# Shaping a nanobody against a loop-rich site on PTPN20

This site on human tyrosine-protein phosphatase non-receptor type 20 (PTPN20) posed a problem of mixed chemistry. Acidic, basic and aliphatic side chains lay close together, mostly on loops. A binder had to cover nonpolar surface while supplying partners for the polar groups it took out of water. Structures and outcomes alike were computed rather than measured, so every effect on binding should be read as a prediction.

Target sequence: IMQEFMALELKNLPGEFNSGNQPSNREKNRYRDILPYDSTRVPLGKSKDYINASYIRIVNCGEEYFYIATQGPLLSTIDDFWQMVLENNSNVIAMITREIEGGIIKCYHYWPISLKKPLELKHFRVFLENYQILQYFIIRMFQVVEKSTGTSHSVKQLQFTKWPDHGTPASADSFIKYIRYARKSHLTGPMVVHCSAGIGRTGVFLCVDVVFCAIVKNCSFNIMDIVAQMREQRSGMVQTKEQYHFCYDIVLEV

Starting nanobody sequence: EVQLVESGGGVVQPGGSLRLSCAASGFTVSEYELYWYRQAAGIERELIASITSGGSTNYADSVKGRFTISRDNSENTMYLQMNSLRAEDTGLYYCVKGYRSYYDERYHLDYWGQGTLVTVSS

Backbone model:
């Protein structure tokens, strides 16, 4: 396991970060050094505007699993985030962070707080239809309405609230239940998955989800290969050796 | 465009108080670490106070207990309340915006204001 992670860390991947490094886009990044590759970034609208987000396609046993890995939205990028979700027809958002951890804002509160007052965006209105607070995660159901057409789109957000400030969860059970619920909830488009930077916890989620799907289909899988594929499409996916080890720990419990 | 505009500097007697303001545009103050730096004549710029995105504050020992950094997110403005001013507090005060680097765990200084002059003299 350790040798696999070190081999992944030593691999030099070609790719450029020109769009994220443009002066006009610098303040759209939560971390100046966590950027999407130009080739896999998620474009916004016809002008292909910038958001810190990457398409991730993982192939295993001839099946393709499609995600968007992204940073936790900033106040200034909330409109862009919802535009991305809608333009890609995504119905699931997996949020693997609390808004504030250790006194530092990890992700802005980008959704409507109450059932009565929608979030008003430039081109959209986001309604919170209902929510359910579980021991390890919160389920929020949103209806997003495009102002110009009246067309609506349902989105389920699943916020995992029990990832520790440092390291990985002591027990895999709660995270397993979370991932399985997210996969069962998926209907359309890529799953949108984020934490704070969109590489660490997000990478663990994607890896384990692919493995669970492979197990259900009675197919083989290789965690190193899955992580290698992710890293070709968003730099640094599965950030630490502890997170990499956790992917194996989760699989062993199933 | 990112801009930081300081105000509130002036001449004050020892023991007096001043409140400095830093009006920000081009970014949201609540999402970044912000700083006050001071430069006295013939001395390098020194960090006086900082406030993190989560609201945690830190102070140089020379001003601890006398200065308070704060921000008003609705006005997109940062403040420095300076009490019990001393002659050694004289200098040009800069508002600074940082940015976060994920991998090197350091806060980096990004944009600086033009500064506002504080003179403490009798």
């Amino acid at each position: 396991i350790m040798q696999e992670f070190m081999a992944l860390e030593l691999k030099n991947l070609p790719g450029e970060f020109n769009s994220g490094n443009q002066p006009s886009n610098r303040e759209k990044n939560r971390y100046r050094d966590i950027l999407p590759y130009d080739s896999t970034r998620v474009p916004l609208g016809k002008s292909k505007d910038y958001i810190n987000a990457s398409y991730i396609r993982i192939v295993n046993c001839g099946e393709e699993y499609f995600y968007i890995a992204t940073q936790g939205p900033l106040l200034s990028t909330i409109d862009d985030f919802w535009q991305m979700v809608l333009e890609n027809n995504s119905n699931v958002i997996a949020m693997i962070t609390r808004e504030i951890e250790g006194g530092i804002i990890k992700c802005y509160h980008y959704w409507p707080i109450s059932l009565k007052k929608p979030l008003e965006l430039k081109h959209f209105r986001v309604f919170l239809e209902n929510y359910q607070i579980l021991q390890y995660f919160i389920i929020r159901m949103f209806q997003v309405v495009e102002k110009s057409t009246g067309t609506s789109h349902s989105v389920k957000q699943l916020q995992f609230t029990k990832w520790p400030d440092h390291g990985t969860p002591a027990s895999a059970d709660s995270f397993i239940k979370y991932i399985r619920y997210a996969r069962k909830s998926h209907l359309t488009g890529p799953m949108v998955v984020h934490c704070s930077a969109g590489i660490g916890r997000t990478g663990v989620f994607l890896c384990v989800d692919v493995v669970f799907c492979a197990i259900v289909k009675n197919c083989s899988f290789n965690i190193m290969d899955i992580v290698a594929q992710m890293r070709e499409q968003r730099s640094g996916m599965v950030q630490t050796k502890e997170q990499y080890h956790f992917c194996y720990d989760i699989v062993l419990e199933v | 465009e990112v801009q930081l505009v300081e105000s509130g500097g002036g001449v004050v007697q020892p023991g007096g108080s001043l409140r400095l303001s830093c009006a920000a545009s081009g970014f949201t103050v609540s999402e970044y670490e912000l700083y006050w730096y001071r430069q006295a004549a013939g001395i390098e710029r020194e960090l006086i106070a900082s406030i993190t995105s989560g609201g945690s504050t830190n102070y140089a020992d020379s001003v601890k207990g006398r200065f308070t950094i704060s921000r008003d997110n609705s006005e997109n403005t940062m403040y420095l309340q300076m009490n019990s001013l001393r002659a050694e507090d004289t200098g040009l005060y800069y508002c600074v915006k940082g940015y976060r680097s994920y991998y090197d765990e350091r806060y980096h200084l990004d944009y600086w204001g033009q500064g506002t002059l504080v003179t403490v003299s009798s």

Residues are numbered sequentially along each chain, without an antibody scheme. Each design was built on and compared with the best so far, called the parent.

Of the nanobody's binding loops, CDR1 initially met target Glu27, Leu74 and Leu75, and CDR2 touched target Gly103. CDR3 ran along target Tyr31 to Ile34 and reached Ala197, Ile199 and Gln239.

## CDR1 and its neighbors

Design 1 combined S30L in CDR1 with Y111H in CDR3, and computed binding stayed about the same. Binder Ser30 had grazed target Ile105, whereas the larger leucine rested against Ile105 and Tyr108. Binder His111 lost the tyrosine's faint contact with target Glu27, and binder Val2 also left that residue. The gains and losses may have cancelled, and the parent was kept.

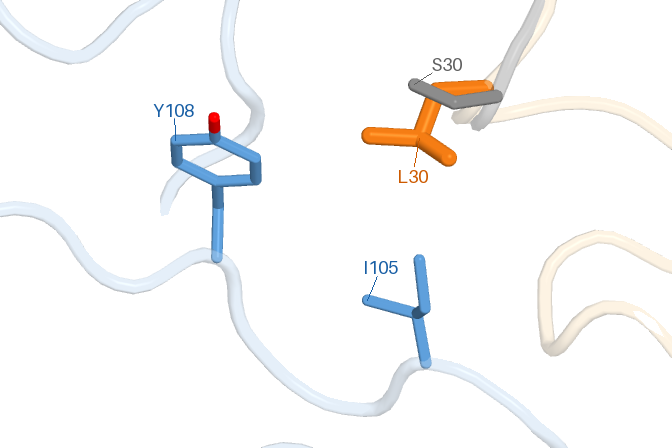
S30L beside target Ile105 and Tyr108, with the old side chain gray, the new one orange and target residues blue. Here and below, any dashes link polar atoms that lie close in one sampled model; a bond that most other predictions lack is treated as absent in the text.

Design 2 repeated S30L and Y111H and added G98D in CDR3, again leaving predicted affinity essentially unchanged. Binder Gly98 had made no lasting target contact. The new complex could not be placed reliably, so contacts offered no explanation, and the substitutions were dropped.

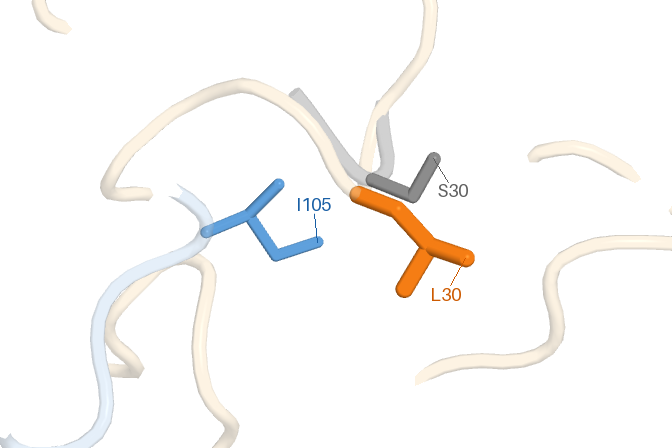
S30L in design 2, with target Ile105.

Design 3 carried S30R alone and was a better predicted binder. The arginine exchanged the serine's marginal contact with target Ile105 for an equally marginal one with target Tyr108. That small shift did not explain the gain, but S30R was carried forward.

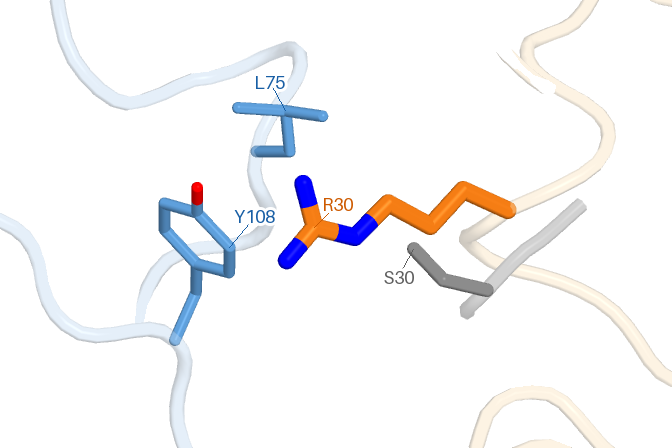
S30R with target Leu75 and Tyr108.

With S53Y in CDR2 and Y111H, design 4 saw computed binding go down. Binder Tyr53 lay against target Ile105, which serine had only brushed, and hydrogen-bonded to target Arg30. Binder His111 gave up light contacts with target Arg26 and Glu27. Added contacts thus did not guarantee improvement, and neither substitution was kept.

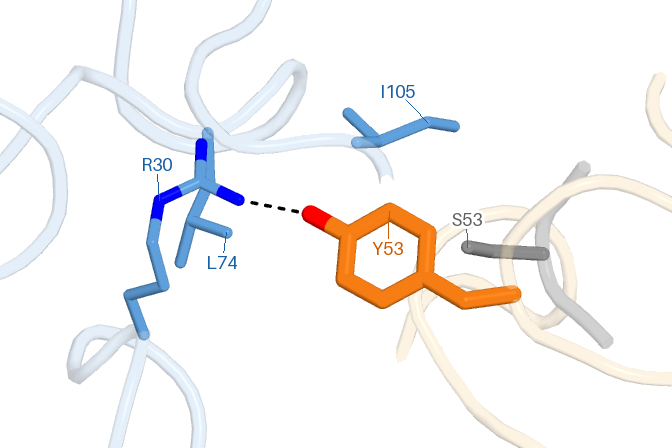
S53Y with target Arg30, Leu74 and Ile105.

Design 5 introduced R30L, Y32W and Y111H, and predicted affinity increased, making it the parent. Binder Tyr32 had hydrogen-bonded to the side chain and backbone of target Glu27; tryptophan packed against that residue instead, as binder Lys97 now did. Binder Leu30 and His111 had no persistent contacts. This design differed from design 1 only by Y32W, so tryptophan appeared helpful in this background, perhaps through its broader ring.

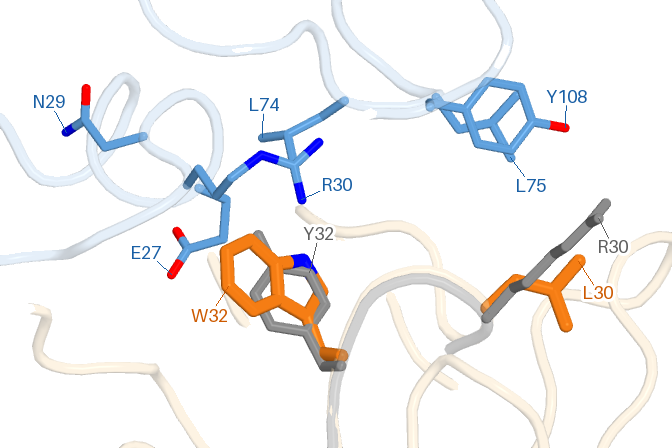
Y32W and R30L with target Glu27, Asn29, Arg30, Leu74, Leu75 and Tyr108.

Design 6, with T28I, L30R and W32Y in CDR1, was expected to be a weaker binder and was set aside. Binder Ile28 sat more closely on target Leu75 and Ser76 than threonine had, and binder Arg30 engaged target Ile105 and Tyr108. However, binder Glu31 lost its packing against Leu75. At target Glu27, a hydrogen bond from binder Tyr32 replaced packing by Trp32, Val2 and Lys97. These losses may have outweighed the additions.

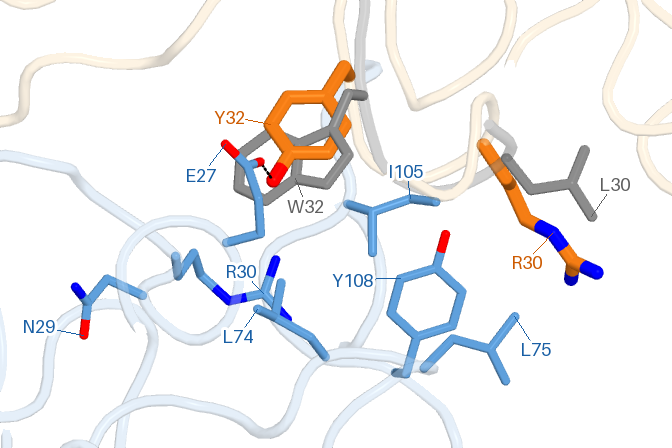
L30R and W32Y among target residues including Glu27, Leu75, Ile105 and Tyr108.

## CDR3 along target Arg32, and CDR2 beside target Ile105

Design 7 joined E31I in CDR1 to Y99E, R100W and S101K in CDR3, and computed binding went down sharply. In the parent, binder Glu31 hydrogen-bonded to target Leu75 and Ser76, which an isoleucine side chain cannot do. Binder Tyr99 lay against target Arg32, binder Arg100 paired with that residue's backbone, and binder Ser101 hydrogen-bonded to target Asp33. No dependable pose emerged for the discarded design, so the loss could not be traced to any one substitution.

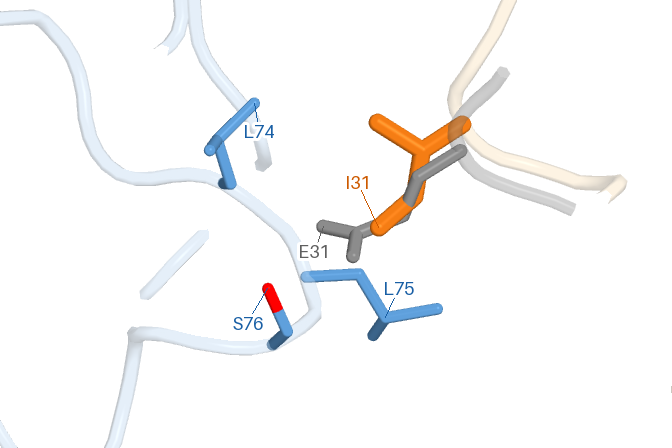
E31I with target Leu74, Leu75 and Ser76.

The aromatic exchanges W32Y, Y99W and Y107W probably made design 8 a poorer predicted binder. Binder Tyr32 recovered its hydrogen bonds to target Glu27, binder Trp99 covered target Arg32 as tyrosine had, and binder position 107 stayed out of contact. Packing was lost between binder Lys97 and target Glu27, and between binder Arg100 and target Ile104. The larger rings found no new partners, and the parent stood.

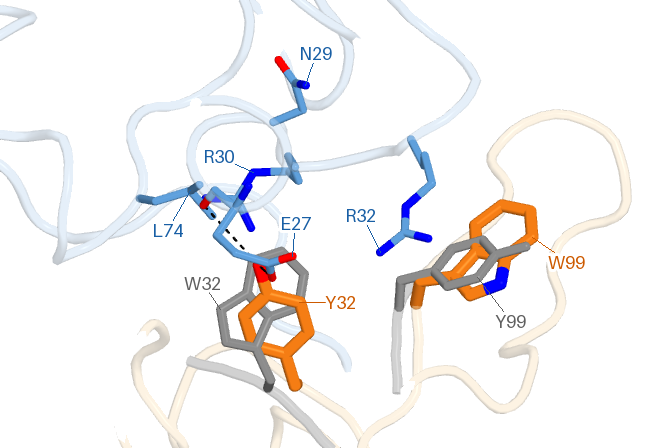
W32Y and Y99W with target Glu27, Asn29, Arg30, Arg32 and Leu74.

Design 9 brought together W32Y, S53D, G54S, Y107W and H108E, and predicted affinity increased greatly. Binder Asp53 and Ser54 settled against target Ile105, which their predecessors had only skimmed, and Ser54 hydrogen-bonded to the backbone of target Gly103. Binder Tyr32 kept the packing against target Glu27 and bonded to its backbone, while binder Trp107 remained free.

Unlike the histidine it replaced, binder Glu108 formed a salt bridge with target Arg32, as binder Asp110 lost its own. The closer fit of CDR2 was a plausible source of the gain, although no substitution was isolated. All were carried forward.

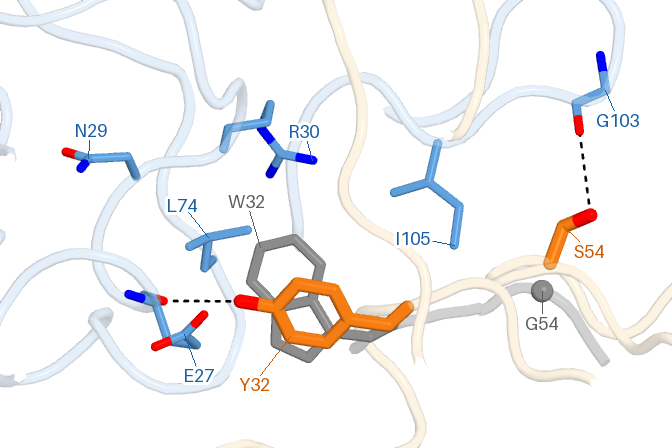
W32Y and G54S among target residues including Glu27, Gly103 and Ile105.

Design 10 paired S50A in CDR2 with the reversion E108H, and computed binding went up slightly. Binder position 50 had no stable target contact before or after. Target Arg32 lost its salt bridge to binder Glu108 but regained the one to binder Asp110, suggesting that either acid could serve. This became the parent, and it showed that Glu108 was not needed to preserve the preceding gain.

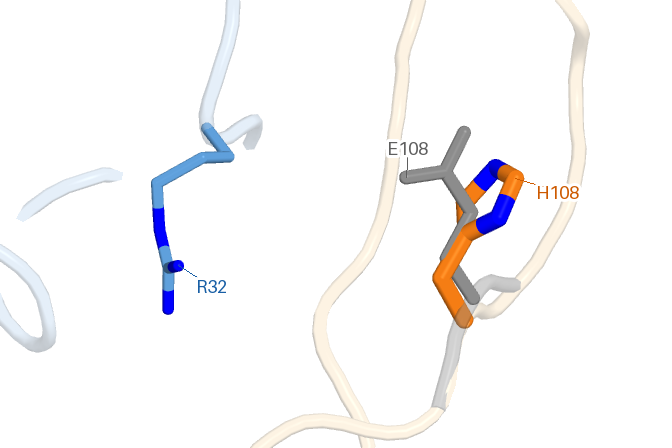
E108H with target Arg32.

Design 11 contained E31W, D53Y, Y102H, Y103H and D110Q and was a far poorer predicted binder. The parent's Tyr102 had nestled among target Tyr31, Ile34, Ala197, Ile199 and Gln239, hydrogen-bonding to the last, while its Tyr103 covered Ile34. Smaller, more polar histidines might suit that largely nonpolar surface badly. The design also removed the binder's acidic partners for target Ser76 and Arg32. Its pose was too uncertain to separate these possibilities, and it was discarded.

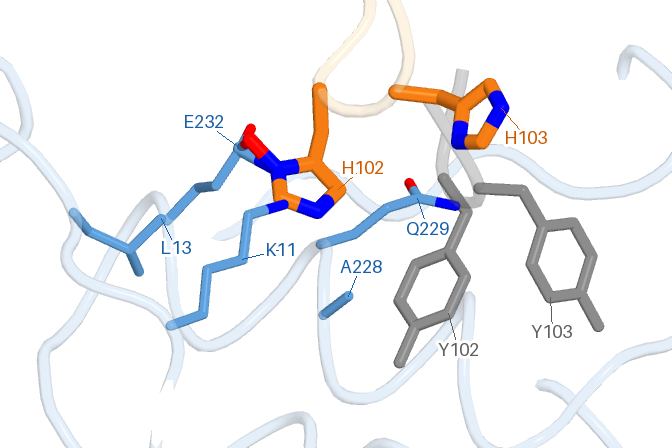
Y102H and Y103H, with the old binder overlaid on the new pose near target Lys11, Leu13, Ala228, Gln229 and Glu232.

## Around target Leu75 and Ser76, and the binder's supporting positions

L30T, A50S and H108Y left predicted affinity about level in design 12, and the parent was retained. Binder Thr30 brushed target Leu75 just as leucine had, and binder positions 50 and 108 stayed clear of the target. Their peripheral placement may explain the tolerance.

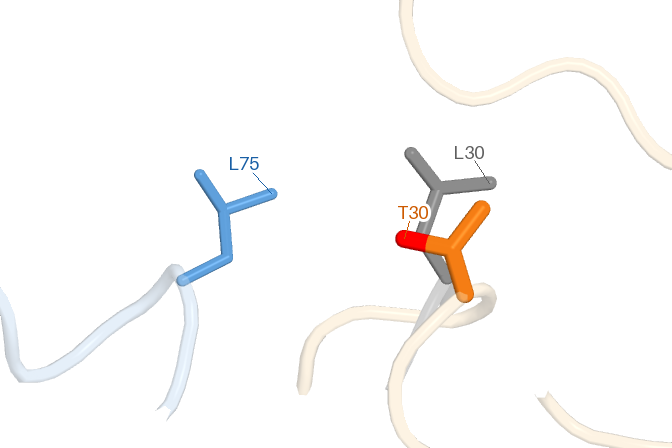
L30T with target Leu75.

Design 13, bearing T28W, E31Q, R100V and S101K, was expected to be a much weaker binder. Binder Trp28 gained packing against target Ser76. Binder Gln31 still lay against target Leu74 and Leu75 but lacked the glutamate's hydrogen bonds to Leu75 and Ser76. Binder Val100 kept contact with target Tyr31 yet lost the bonds to the backbone of Arg32 and Ile105, and binder Lys101 lost the serine's bond to target Asp33. Packing apparently could not replace this polar network, and the parent was kept.

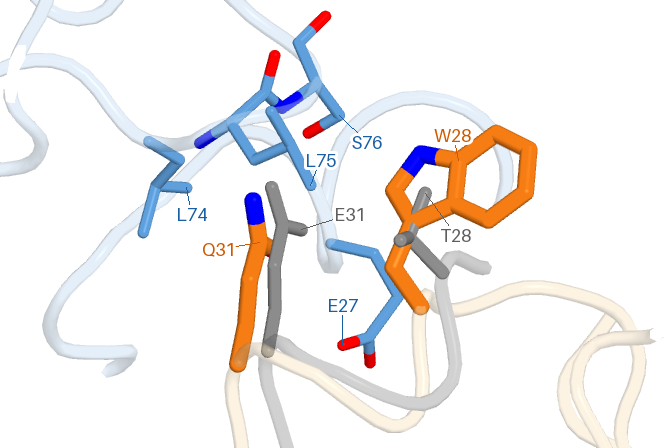
E31Q and T28W with target Glu27, Leu74, Leu75 and Ser76.

In design 14, the CDR2 substitutions A50S and T52R made little difference to computed binding. Neither position held a target contact before or after, even with arginine's long reach, although binder Ser54 slipped off target Ile105. The pair was not adopted.

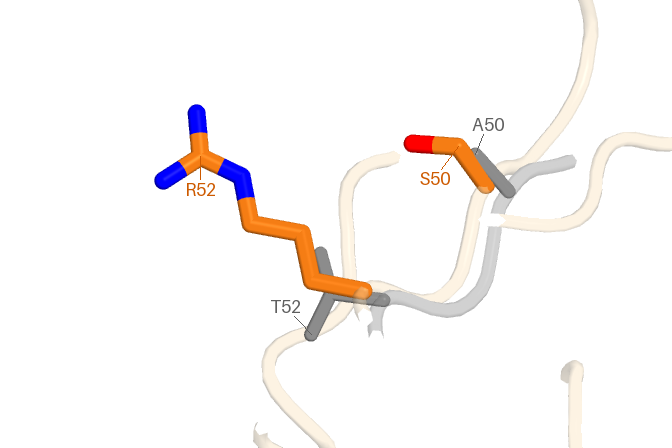
A50S and T52R, with no target residue near enough to be drawn.

Design 15 combined V29F in CDR1 with A50S, and predicted affinity decreased steeply, leaving the parent in place. Neither the old nor the new residues engaged the target directly. Nearby, binder Glu31 lost its hold on target Leu74 and Leu75, while binder Thr28 gained contacts with Leu75 and Ser76. Since A50S had appeared in neutral designs, one untested explanation was that the bulky phenylalanine reshaped CDR1.

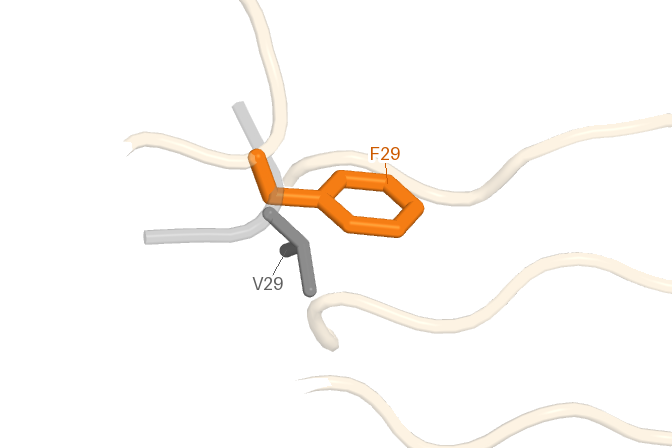
V29F, with no target residue within drawing range.

## CDR3 against target Tyr31 to Asp33

Design 16 introduced V29I, E33H, A50S, S101T and R106K and was a slightly better predicted binder. Among these positions, only 101 contacted the target, where threonine, with its extra methyl group, traded the serine's hydrogen bond to target Asp33 for packing. Binder Tyr103 also reached target Ile199. A snugger CDR3 may have helped, but the individual effects were unresolved. The whole set passed into the parent.

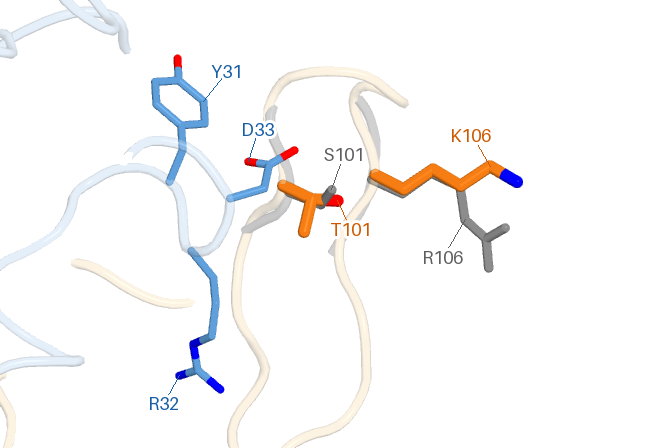
S101T and R106K with target Tyr31, Arg32 and Asp33.

With the single substitution Y99N, design 17 sent computed binding far down and was rejected. The ring of binder Tyr99 had rested against target Arg32, whereas asparagine made only glancing contact with target Asn29, Arg30 and Arg32. Binder Glu31 also lost its hydrogen bonds to target Ser76, despite gaining a salt bridge to target Arg30. An aromatic face probably suited the long, flat-ended side chain of Arg32, consistent with tryptophan preserving that contact in design 8.

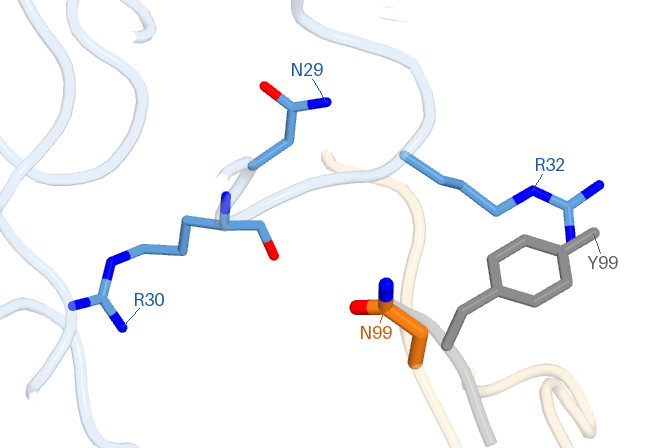
Y99N with target Asn29, Arg30 and Arg32.

## The interface as a whole

Design 16 was the best overall and was expected to be a far stronger binder than the starting nanobody. Its interface was modeled with confidence, and it retained V29I, S30L, E33H, S53D, G54S, S101T, R106K, Y107W and Y111H.

Final nanobody sequence: EVQLVESGGGVVQPGGSLRLSCAASGFTILEYHLYWYRQAAGIERELIASITDSGSTNYADSVKGRFTISRDNSENTMYLQMNSLRAEDTGLYYCVKGYRTYYDEKWHLDHWGQGTLVTVSS

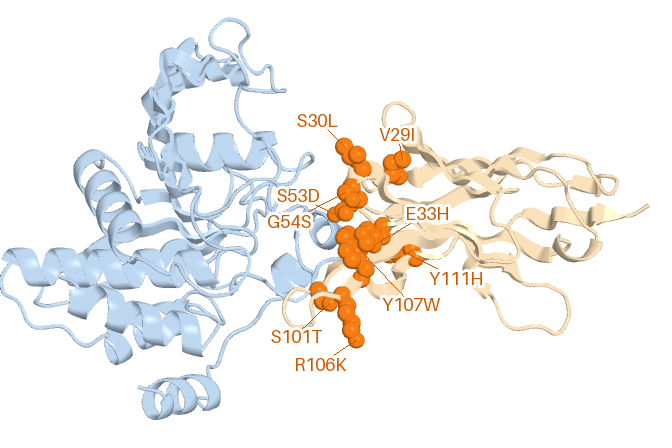
The final complex, with the target pale blue, the binder pale orange and side chains that differ from the start shown as orange spheres.

The predictions favored an aromatic CDR3, with binder Tyr99 against target Arg32 and binder Tyr102 and Tyr103 over target Ile34 and Ile199. Between them, binder Arg100 bonded to the target backbone, and a small serine or threonine at 101 fitted target Asp33. Binder Lys97 and Asp110 supplied opposite charges for target Glu27 and Arg32, respectively. Of these positions, only 99 was tested alone.

In the binder's other loops, the favored designs had glutamate at 31 to hydrogen-bond with target Leu75 and Ser76, an aromatic ring at 32 against target Glu27, and compact polar residues at 53 and 54 beside target Ile105. The predictions argued against asparagine at binder position 99 and, less directly, against a bulky ring at 29 or 53. They also strongly disfavored combinations that replaced binder Glu31 together with the contact residues of CDR3.